The site on iron-regulated protein A (irpA) posed a problem of charge and water. Its helices and loops were crowded with aspartates and glutamates, with a few nonpolar side chains among them, and covering a carboxylate is costly unless something replaces the water around it. All structures and binding effects described here were predicted by computation, and none was measured.

Target sequence: LITNQTIQGFVDQVVVPSYVSVAAGATQLEQALQTYQQAPTAANLEAARQAWRVARDRWEQTECFAFGPADSEGFDGAMDTWPIDRQGLKTAAAQPVEQREDSRKGFHAIEELLFAATEPTLSDRQHLVILATDLTKQAQGLVTRWQQASDQPAYRSVLLSAGSTDSAYPTLNAAGTEIVQGLVDSLSEVASEKIGGPLETQEPDRFESFVSRNTLSDLRNNWTGAWNVYRGQRSDGVAAGSLQQRLQQQHPVIAQQLDQQFATARQALWAIPEPIETNLASPRGKVAVLTAQTAIAAVSDTLERQVLPLVQ

Starting nanobody (VHH): EVQLVESGGGLVQPGGSLRLSCAASGFTFSYYAMGWFRQAPGQEREFVALISRSGGSTDYSDSAKGRFTISRDNAKNTVYLQMNSLKPEDTGVYFCAAKRGYKWYPTPASYDYWGQGTQVTVSS

Folding the sequences together gives this model.
């Protein structure tokens, strides 16, 4: 099922461009916050808030491949820890950011200072620049760890050498297992935790991006990231050698089922009225959210029960 | 069959130290974030410490910060909790828990597998 072309397409057409896109978004957010600090107008605040949403969109498309350096070298923790330590964040301005716990930095720390109040204070604006500079550094570092060798090989090289004696992936199927497991884990987490947690507790502030009302966008981007991995590219169409194309060729019934389940999940996610955080209060909104939860779980279940065995 | 087996609990005086271990089997350990939770009599389980799949990220409850250290050894399928400066309020049953995926949460309901627990008693 998994070929060298499958792995190369995954890395070069999806993963690396996605992390480059995140770093570009983080850079733009940093610049918008610098401008806002120097000229704290309503227009500049809105530009900074929009830049955060754009960077967040790009980051959330990377969740299903957060294996490797994103985990082992602490990039995911530094960029995306939630919940944050709200009290510690308020007192952390004197602490060098590289020495802080992950709960006092990253996307959600920026979210708190940028969105929780109608307008950030002077101190908040100074702190936001420090946080955004670190976020940019982390995002650029993650790109570097995938593309460039140093004390460790570039992670691109680790995946592309799958099946050789010196790779962390001793077979092509080992690399394929990591890719498919990433899809399963990301989509299962969307259904069971990101949607399921707030629904079970009936607490809207259990939605991850409650402060900015951005959670529905996060979920839609998680779906988009998984869809891009499945198709083997970020643009429209189906990439040659992609998981989707290989399944169409070798297991057409499974591929047809997955294609339909992805489409059904997309339709359900995009049918949820924004913001998802208020939908817990209405019966119609709750039905829409439950429908999306079920549809996303179905994609993950098919990947786990029918696709994962084919690469193991 | 999945098993999580805690060890290292016991009786210790205030200010003392303990090192808990949790040996895992029956699943691919490196795909799981791991956590330590504790439960005092008549109380709900509470979050103590969490560690990501590879050990690259950790998180701690307010009461554990600065005193406890979570770590893992994926070659040995084991997660550890080093507990220093123990206080009587740290008394309880300590559970290790495993959650598959990239994200971890301080909520017990999020965890797929649980150990049976090990008793920690801090008393003079």
């Amino acid at each position: 099922l998994i070929t060298n072309q499958t792995i190369q397409g995954f890395v070069d057409q999806v993963v690396v461009p996605s992390y480059v896109s995140v770093a570009a978004g983080a850079t733009q957010l940093e610049q918008a916050l610098q401008t806002y600090q120097q000229a704290p107008t309503a227009a500049n605040l809105e530009a900074a808030r929009q830049a955060w949403r754009v960077a967040r969109d790009r980051w959330e498309q990377t969740e299903c491949f957060a294996f490797g350096p994103a985990d082992s070298e602490g990039f995911d923790g530094a960029m995306d820890t939630w919940p944050i330590d709200r009290q510690g964040l308020k007192t952390a301005a004197a602490q060098p950011v590289e020495q802080r716990e992950d709960s006092r930095k990253g996307f959600h720390a920026i979210e708190e200072l940028l969105f929780a109040a109608t307008e950030p204070t002077l101190s908040d604006r100074q702190h936001l620049v420090i946080l955004a500079t670190d976020l940019t550094k982390q995002a650029q570092g993650l790109v570097t760890r995938w593309q460039q060798a140093s004390d460790q090989p570039a992670y691109r090289s680790v995946l592309l050498s799958a099946g050789s004696t010196d790779s962390a992936y001793p077979t092509l199927n080992a690399a394929g297992t990591e890719i498919v497991q990433g899809l399963v884990d990301s989509l299962s987490e969307v259904a069971s935790e990101k949607i399921g947690g707030p629904l079970e507790t009936q607490e809207p502030d259990r939605f991850e991006s409650f402060v900015s009302r951005n959670t529905l966008s996060d979920l839609r981007n998680n779906w988009t990231g998984a869809w891009n991995v499945y198709r083997g590219q970020r643009s429209d169409g189906v990439a040659a050698g992609s998981l989707q194309q290989r399944l169409q060729q070798q297991h057409p019934v499974i591929a047809q089922q997955l294609d339909q389940q992805f489409a059904t999940a997309r339709q359900a996610l995009w049918a949820i009225p924004e913001p998802i955080e208020t939908n817990l209060a209405s019966p119609r909104g709750k039905v829409a959210v439950l429908t999306a939860q079920t549809a996303i779980a179905a994609v993950s279940d098919t990947l786990e029960r029918q696709v994962l065995p084919l690469v193991q | 069959e999945v098993q999580l087996v805690e060890s290292g609990g016991g009786l210790v005086q205030p200010g003392g130290s303990l090192r808990l271990s949790c040996a895992a089997s029956g699943f691919t350990f490196s795909y799981y974030a791991m956590g330590w939770f504790r439960q005092a009599p008549g109380q709900e389980r509470e979050f103590v410490a969490l560690i990501s799949r590879s050990g690259g990220s950790t998180d701690y409850s307010d009461s554990a910060k600065g005193r406890f250290t979570i770590s893992r050894d994926n070659a040995k399928n084991t997660v550890y909790l080093q507990m220093n400066s123990l206080k009587p309020e740290d008394t309880g049953v300590y559970f290790c828990a495993a959650k598959r995926g990239y994200k971890w949460y301080p909520t017990p309901a999020s965890y797929d597998y649980w150990g049976q627990g090990t008793q920690v008693t801090v008393s003079s």

Numbering is sequential along each chain and follows no antibody scheme. At the start, the binder's CDR2 hydrogen-bonded to target D71 and S72. In CDR3, R100 and K103 formed salt bridges with target carboxylates, Y102 lay against target C64, A66, F67 and G182, and Y105 against target W82, E189 and E193. Each variant was made from, and compared with, the best design up to that point, called the parent.

## Variant 1: S54Y and W104Y

Together, S54Y in CDR2 and W104Y in CDR3 were predicted to be neutral, and the parent was retained. Y54 gave up the serine's side-chain hydrogen bonds to target D71 and S72, kept the backbone bond to D71, and rested against target F67, D71 and S72. Binder R53 and G56 gained backbone hydrogen bonds to D71, so gains and losses may have balanced. Neither aromatic residue at 104 engaged the target steadily.

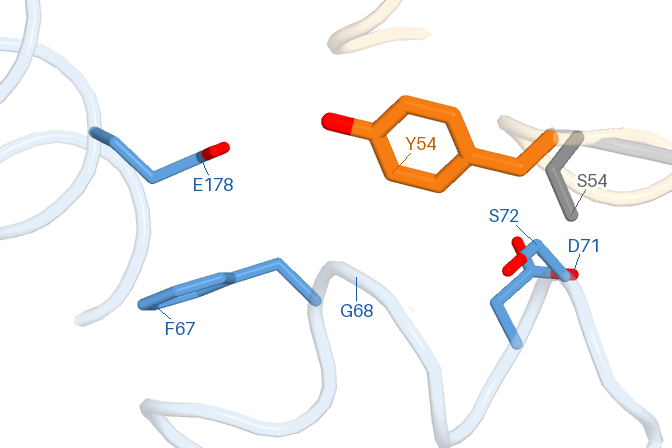
S54Y is shown with the old side chain in gray, the new one in orange, and target F67, G68, D71, S72 and E178 in blue. Throughout, dashed lines are the polar contacts of just the one model drawn; a bond that most other predictions lack is treated as absent in the text.

## Variant 2: Y102W and W104Y

The CDR3 substitutions Y102W and W104Y gave a far poorer predicted binder and were dropped. The complex could not be modelled with confidence, leaving no reliable new contacts to examine. Since W104Y had been tolerated alongside S54Y, suspicion fell on Y102W, whose larger ring may have fitted poorly against target C64, A66, F67 and G182.

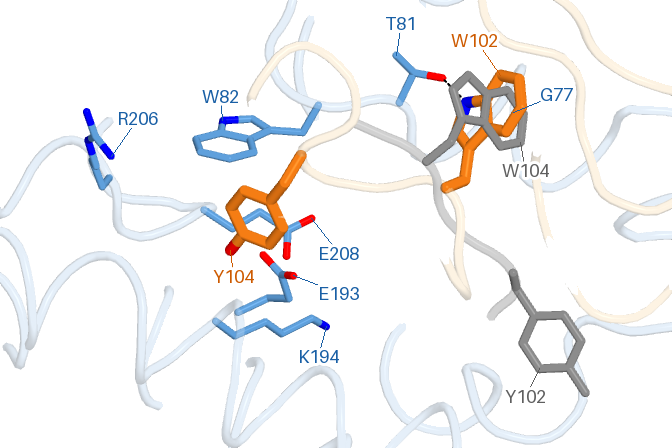
Y102W and W104Y are shown with the old binder laid onto the new pose, near target G77, T81, W82, E193 and R206.

## Variant 3: S54H, W104Y and T107Y

Combining S54H, W104Y and T107Y was predicted to be strongly beneficial, and this variant became the parent. In CDR3, T107 had only grazed target R206, whereas Y107 packed against it, as aromatic rings often do with arginine. H54 traded the serine's side-chain hydrogen bonds for packing against target D71 and S72 while keeping the backbone bond. Y104 came into light contact with target G77, T81 and W82. The ring at 107 was a plausible contributor, but its effect was not isolated.

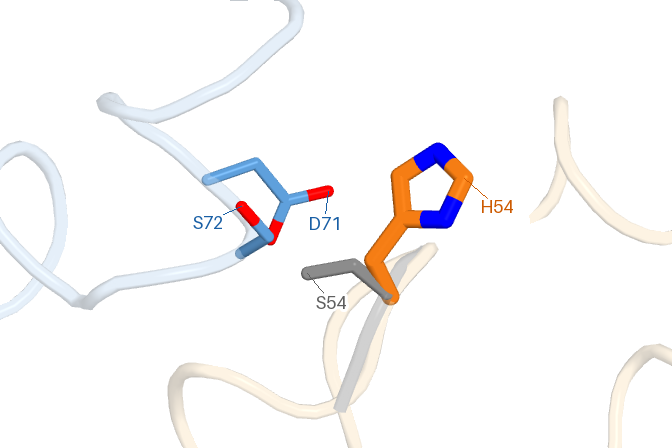
S54H is shown beside target D71 and S72.

## Variant 4: G55Y, G56Y and Y107M

G55Y and G56Y in CDR2, with Y107M, were predicted to be very harmful and were not kept. No trustworthy placement of the binder emerged. Both glycines had skimmed target D71, with G56 also near S72 and G74, so tyrosines may have lacked room or strained a turn that needed glycine's flexibility. Loss of the ring against target R206 could also have contributed.

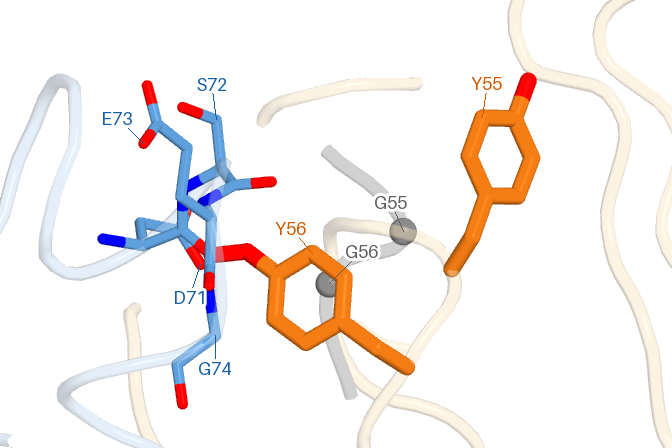
G55Y and G56Y are shown with target D71, S72, E73 and G74.

## Variant 5: S30D, H54R and Y107W

With S30D in CDR1, H54R and Y107W, the nanobody was a better predicted binder and replaced the parent. R54 preserved the histidine's contacts and added a salt bridge to target E178. The broader ring of W107 extended from target R206 onto W82 and P83. Either change could have helped, whereas position 30 made no lasting contact before or after. Target E189 also exchanged its contacts with binder Y105 for hydrogen bonds to the backbone of Y102 and K103.

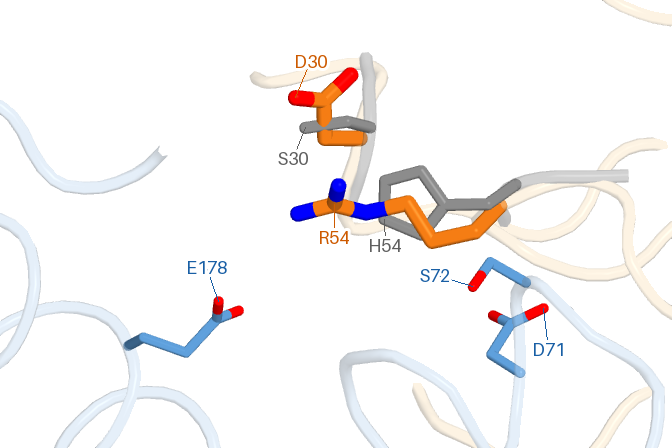
H54R and S30D are shown with target D71, S72 and E178.

## Variant 6: Y102S, Y105S and W107S

Making Y102S, Y105S and W107S at once was predicted to be severely deleterious, so the parent stood. The modelling found no convincing complex. In the parent, these rings had covered the target patch around C64, A66 and G182, as well as W82, P83, E193 and R206. Serine was probably too small to replace that packing, although the share belonging to each ring remained unknown.

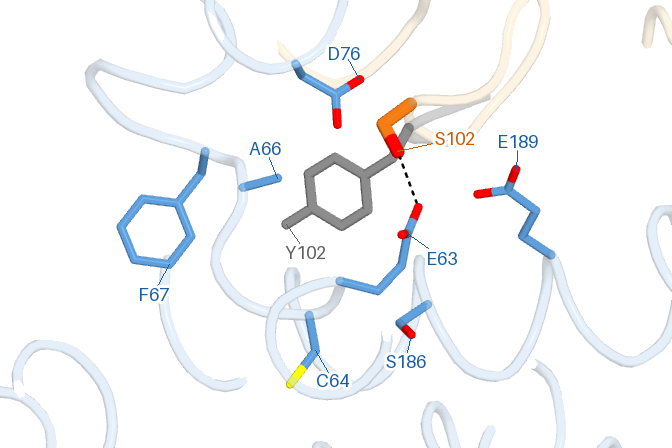
Y102S is shown among target E63, C64, A66, F67, D76, S186 and E189.

## Variant 7: R54Y, T58K, W107Y, A109S and Y113H

The set R54Y, T58K, W107Y, A109S and Y113H was predicted to be slightly helpful, and all were carried forward. Contacts at the substituted positions did not explain this. Y54 lost the salt bridge to target E178, Y107 retained only target R206, and positions 58, 109 and 113 had no stable contact in either form. Compensation may have come from elsewhere: binder S57 gained a hydrogen bond to target D102, binder K103 a salt bridge to target D76, and binder Y105 a hydrogen bond to target E189, though some other contacts disappeared.

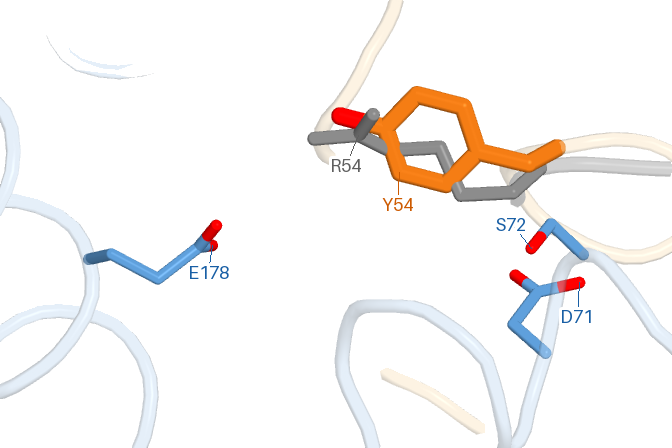
R54Y is shown near target D71, S72 and E178.

## Variant 8: G101Y

G101Y alone, in CDR3, made a much poorer predicted binder and was discarded. The glycine had just brushed target D185. The tyrosine hydrogen-bonded to target E63 and packed against E63 and E189, but the binder shifted on the target. Binder K99 lost its salt bridge to target E189, binder G56 lost its backbone bond to target D71, and binder K103 approached the like-charged target R56. Accommodating the ring apparently cost more than its new contacts returned.

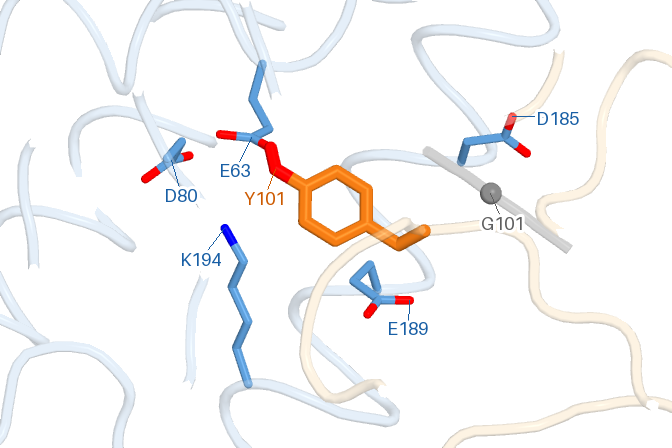
G101Y is shown with target E63, D80, D185, E189 and K194.

## Variant 9: Y31W

Y31W in CDR1 was predicted to be harmless, with no gain to displace the parent. The tyrosine had lain against target Q181, and the tryptophan also reached T177 and E178. Losses elsewhere, including the hydrogen bond from binder S57 to target D102, may have offset this wider coverage.

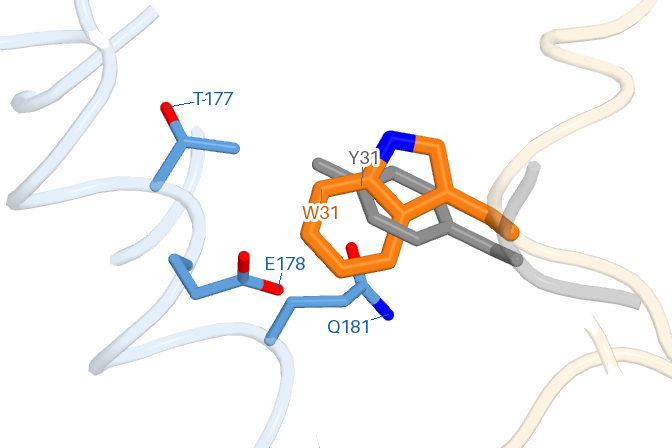
Y31W is shown beside target T177, E178 and Q181.

## Variant 10: Y107W

For Y107W on its own, the prediction was neutral, and the parent again stayed. Tryptophan added packing against target W82 and P83 to that with R206. However, binder R53 lost its salt bridge to target E178, binder K99 its packing with target E193, and binder Y102 its hydrogen bond to the target C64 backbone, which may have cancelled the gain.

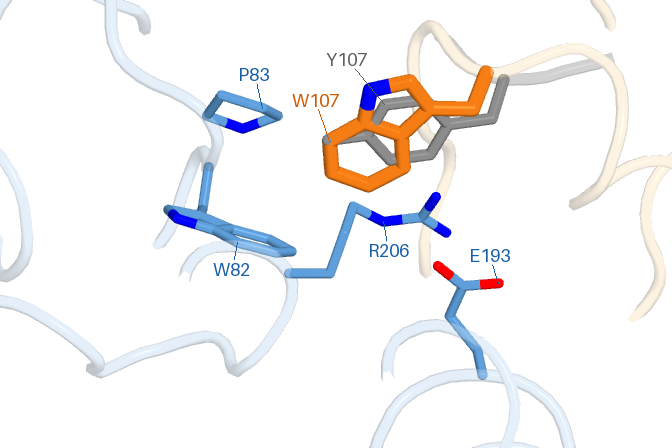
Y107W is shown with target W82, P83, E193 and R206.

## Variant 11: Y31W and Y107W

Pairing Y31W with Y107W produced a slightly better predicted binder, which became the parent. W31 added target E178 to the contact with Q181, and W107 again spanned target W82, P83 and R206. This time no contacts were lost elsewhere. Small packing gains, each too weak to register alone, may have added up.

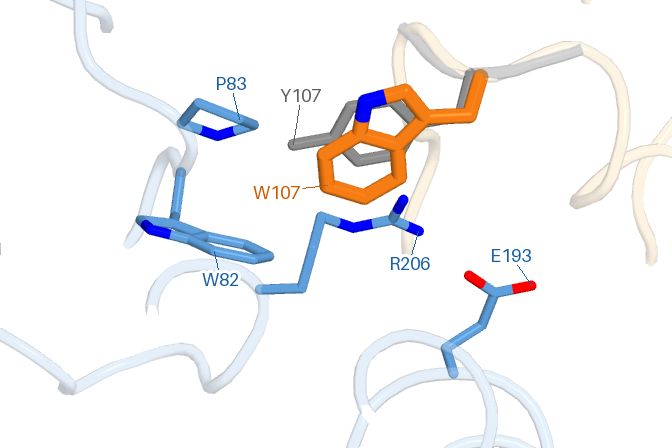
Y107W is shown in the paired variant, near target W82, P83, E193 and R206.

## Variant 12: R100T and W107Q

R100T and W107Q, both in CDR3, were predicted to be highly deleterious and were rejected. The binding geometry became uncertain. R100 had formed salt bridges with target D185 and E304, which a short, uncharged threonine could not reproduce, and glutamine lacked the broad ring that had covered target W82, P83 and R206. Either loss, or both, could have been responsible.

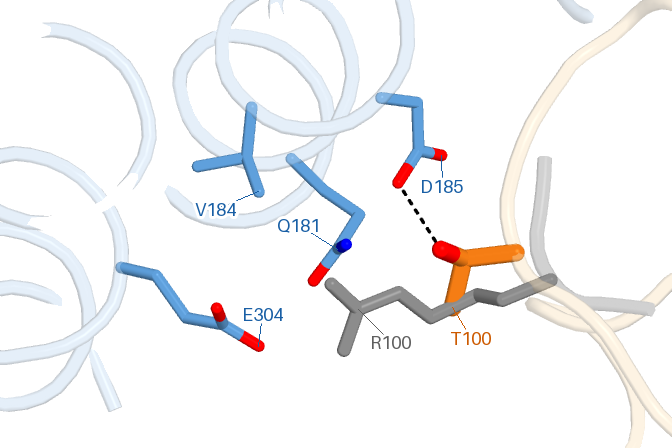
R100T is shown with target Q181, V184, D185 and E304.

## Variant 13: Y102W

By itself, Y102W was predicted to be harmful, and tyrosine was retained. The tryptophan still met target A66, F67 and G182, but left C64 and touched D185. Next to it, binder K103 lost its salt bridge to target D76 and its packing with E189, and came near the positively charged target R56 and K194. The larger ring seemed to disturb its neighbour's charge pairing, supporting the suspicion raised by variant 2.

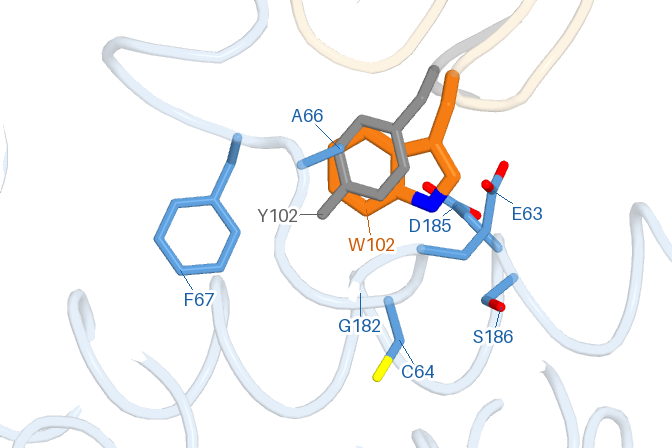
Y102W is shown among target E63, C64, A66, F67, G182, D185 and S186.

## Variant 14: W31Y, Y32H and H113Y

The reversions W31Y and H113Y, together with Y32H in CDR1, were predicted to be neutral and left the parent in place. Y31 kept target Q181 but no longer reached E178. Positions 32 and 113 had no consistent target contact before or after, and the result suggested that the extra reach of W31 mattered little.

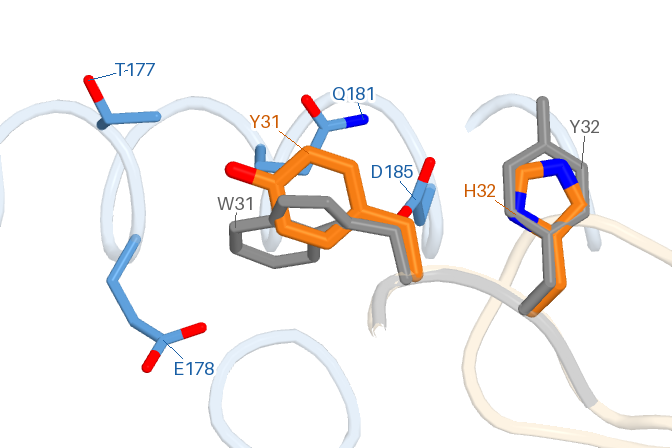
W31Y and Y32H are shown near target T177, E178, Q181 and D185.

## The resulting design

Variant 11 was the best design overall and a far better predicted binder than the start, with a confidently modelled interface. It carried S30D, Y31W, S54Y, T58K, W104Y, T107W, A109S and Y113H.

Final sequence: EVQLVESGGGLVQPGGSLRLSCAASGFTFDWYAMGWFRQAPGQEREFVALISRYGGSKDYSDSAKGRFTISRDNAKNTVYLQMNSLKPEDTGVYFCAAKRGYKYYPWPSSYDHWGQGTQVTVSS

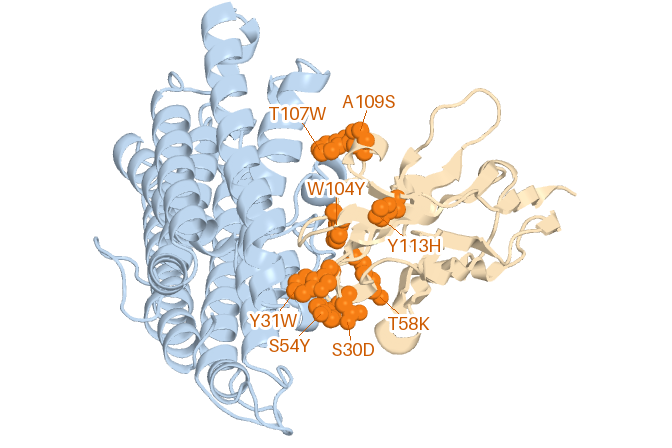
The whole final complex is shown with the target in pale blue, the binder in pale orange, and side chains that differ from the start as orange spheres.

## What the predictions favored

The predictions favored positive side chains facing the target's carboxylates, with aromatic rings covering the surface between them. Binder R100 paired with target D185 and E304, K103 with target D76 and D80, K99 with target E189, R53 with target E178, and framework K65 with target D85 and E101. Of these, only R100 was substituted, and never alone, so their importance was inferred mainly from modelled contacts.

Among the binder's rings, tyrosine was preferred to tryptophan at 102, and Y105 lay against target W82, E189 and E193. Position 107 accepted tyrosine or tryptophan against target R206. Every variant that removed this ring fared far worse, although each had other substitutions too. Position 31 also took either ring, and position 54 tolerated serine, histidine, arginine and tyrosine, all of which kept the backbone hydrogen bond to target D71.

The predictions argued against a bulky side chain at binder G101 and, less certainly, at G55 and G56. They also disfavored stripping CDR3 of its rings, and adding local packing at the expense of the neighbouring salt bridges.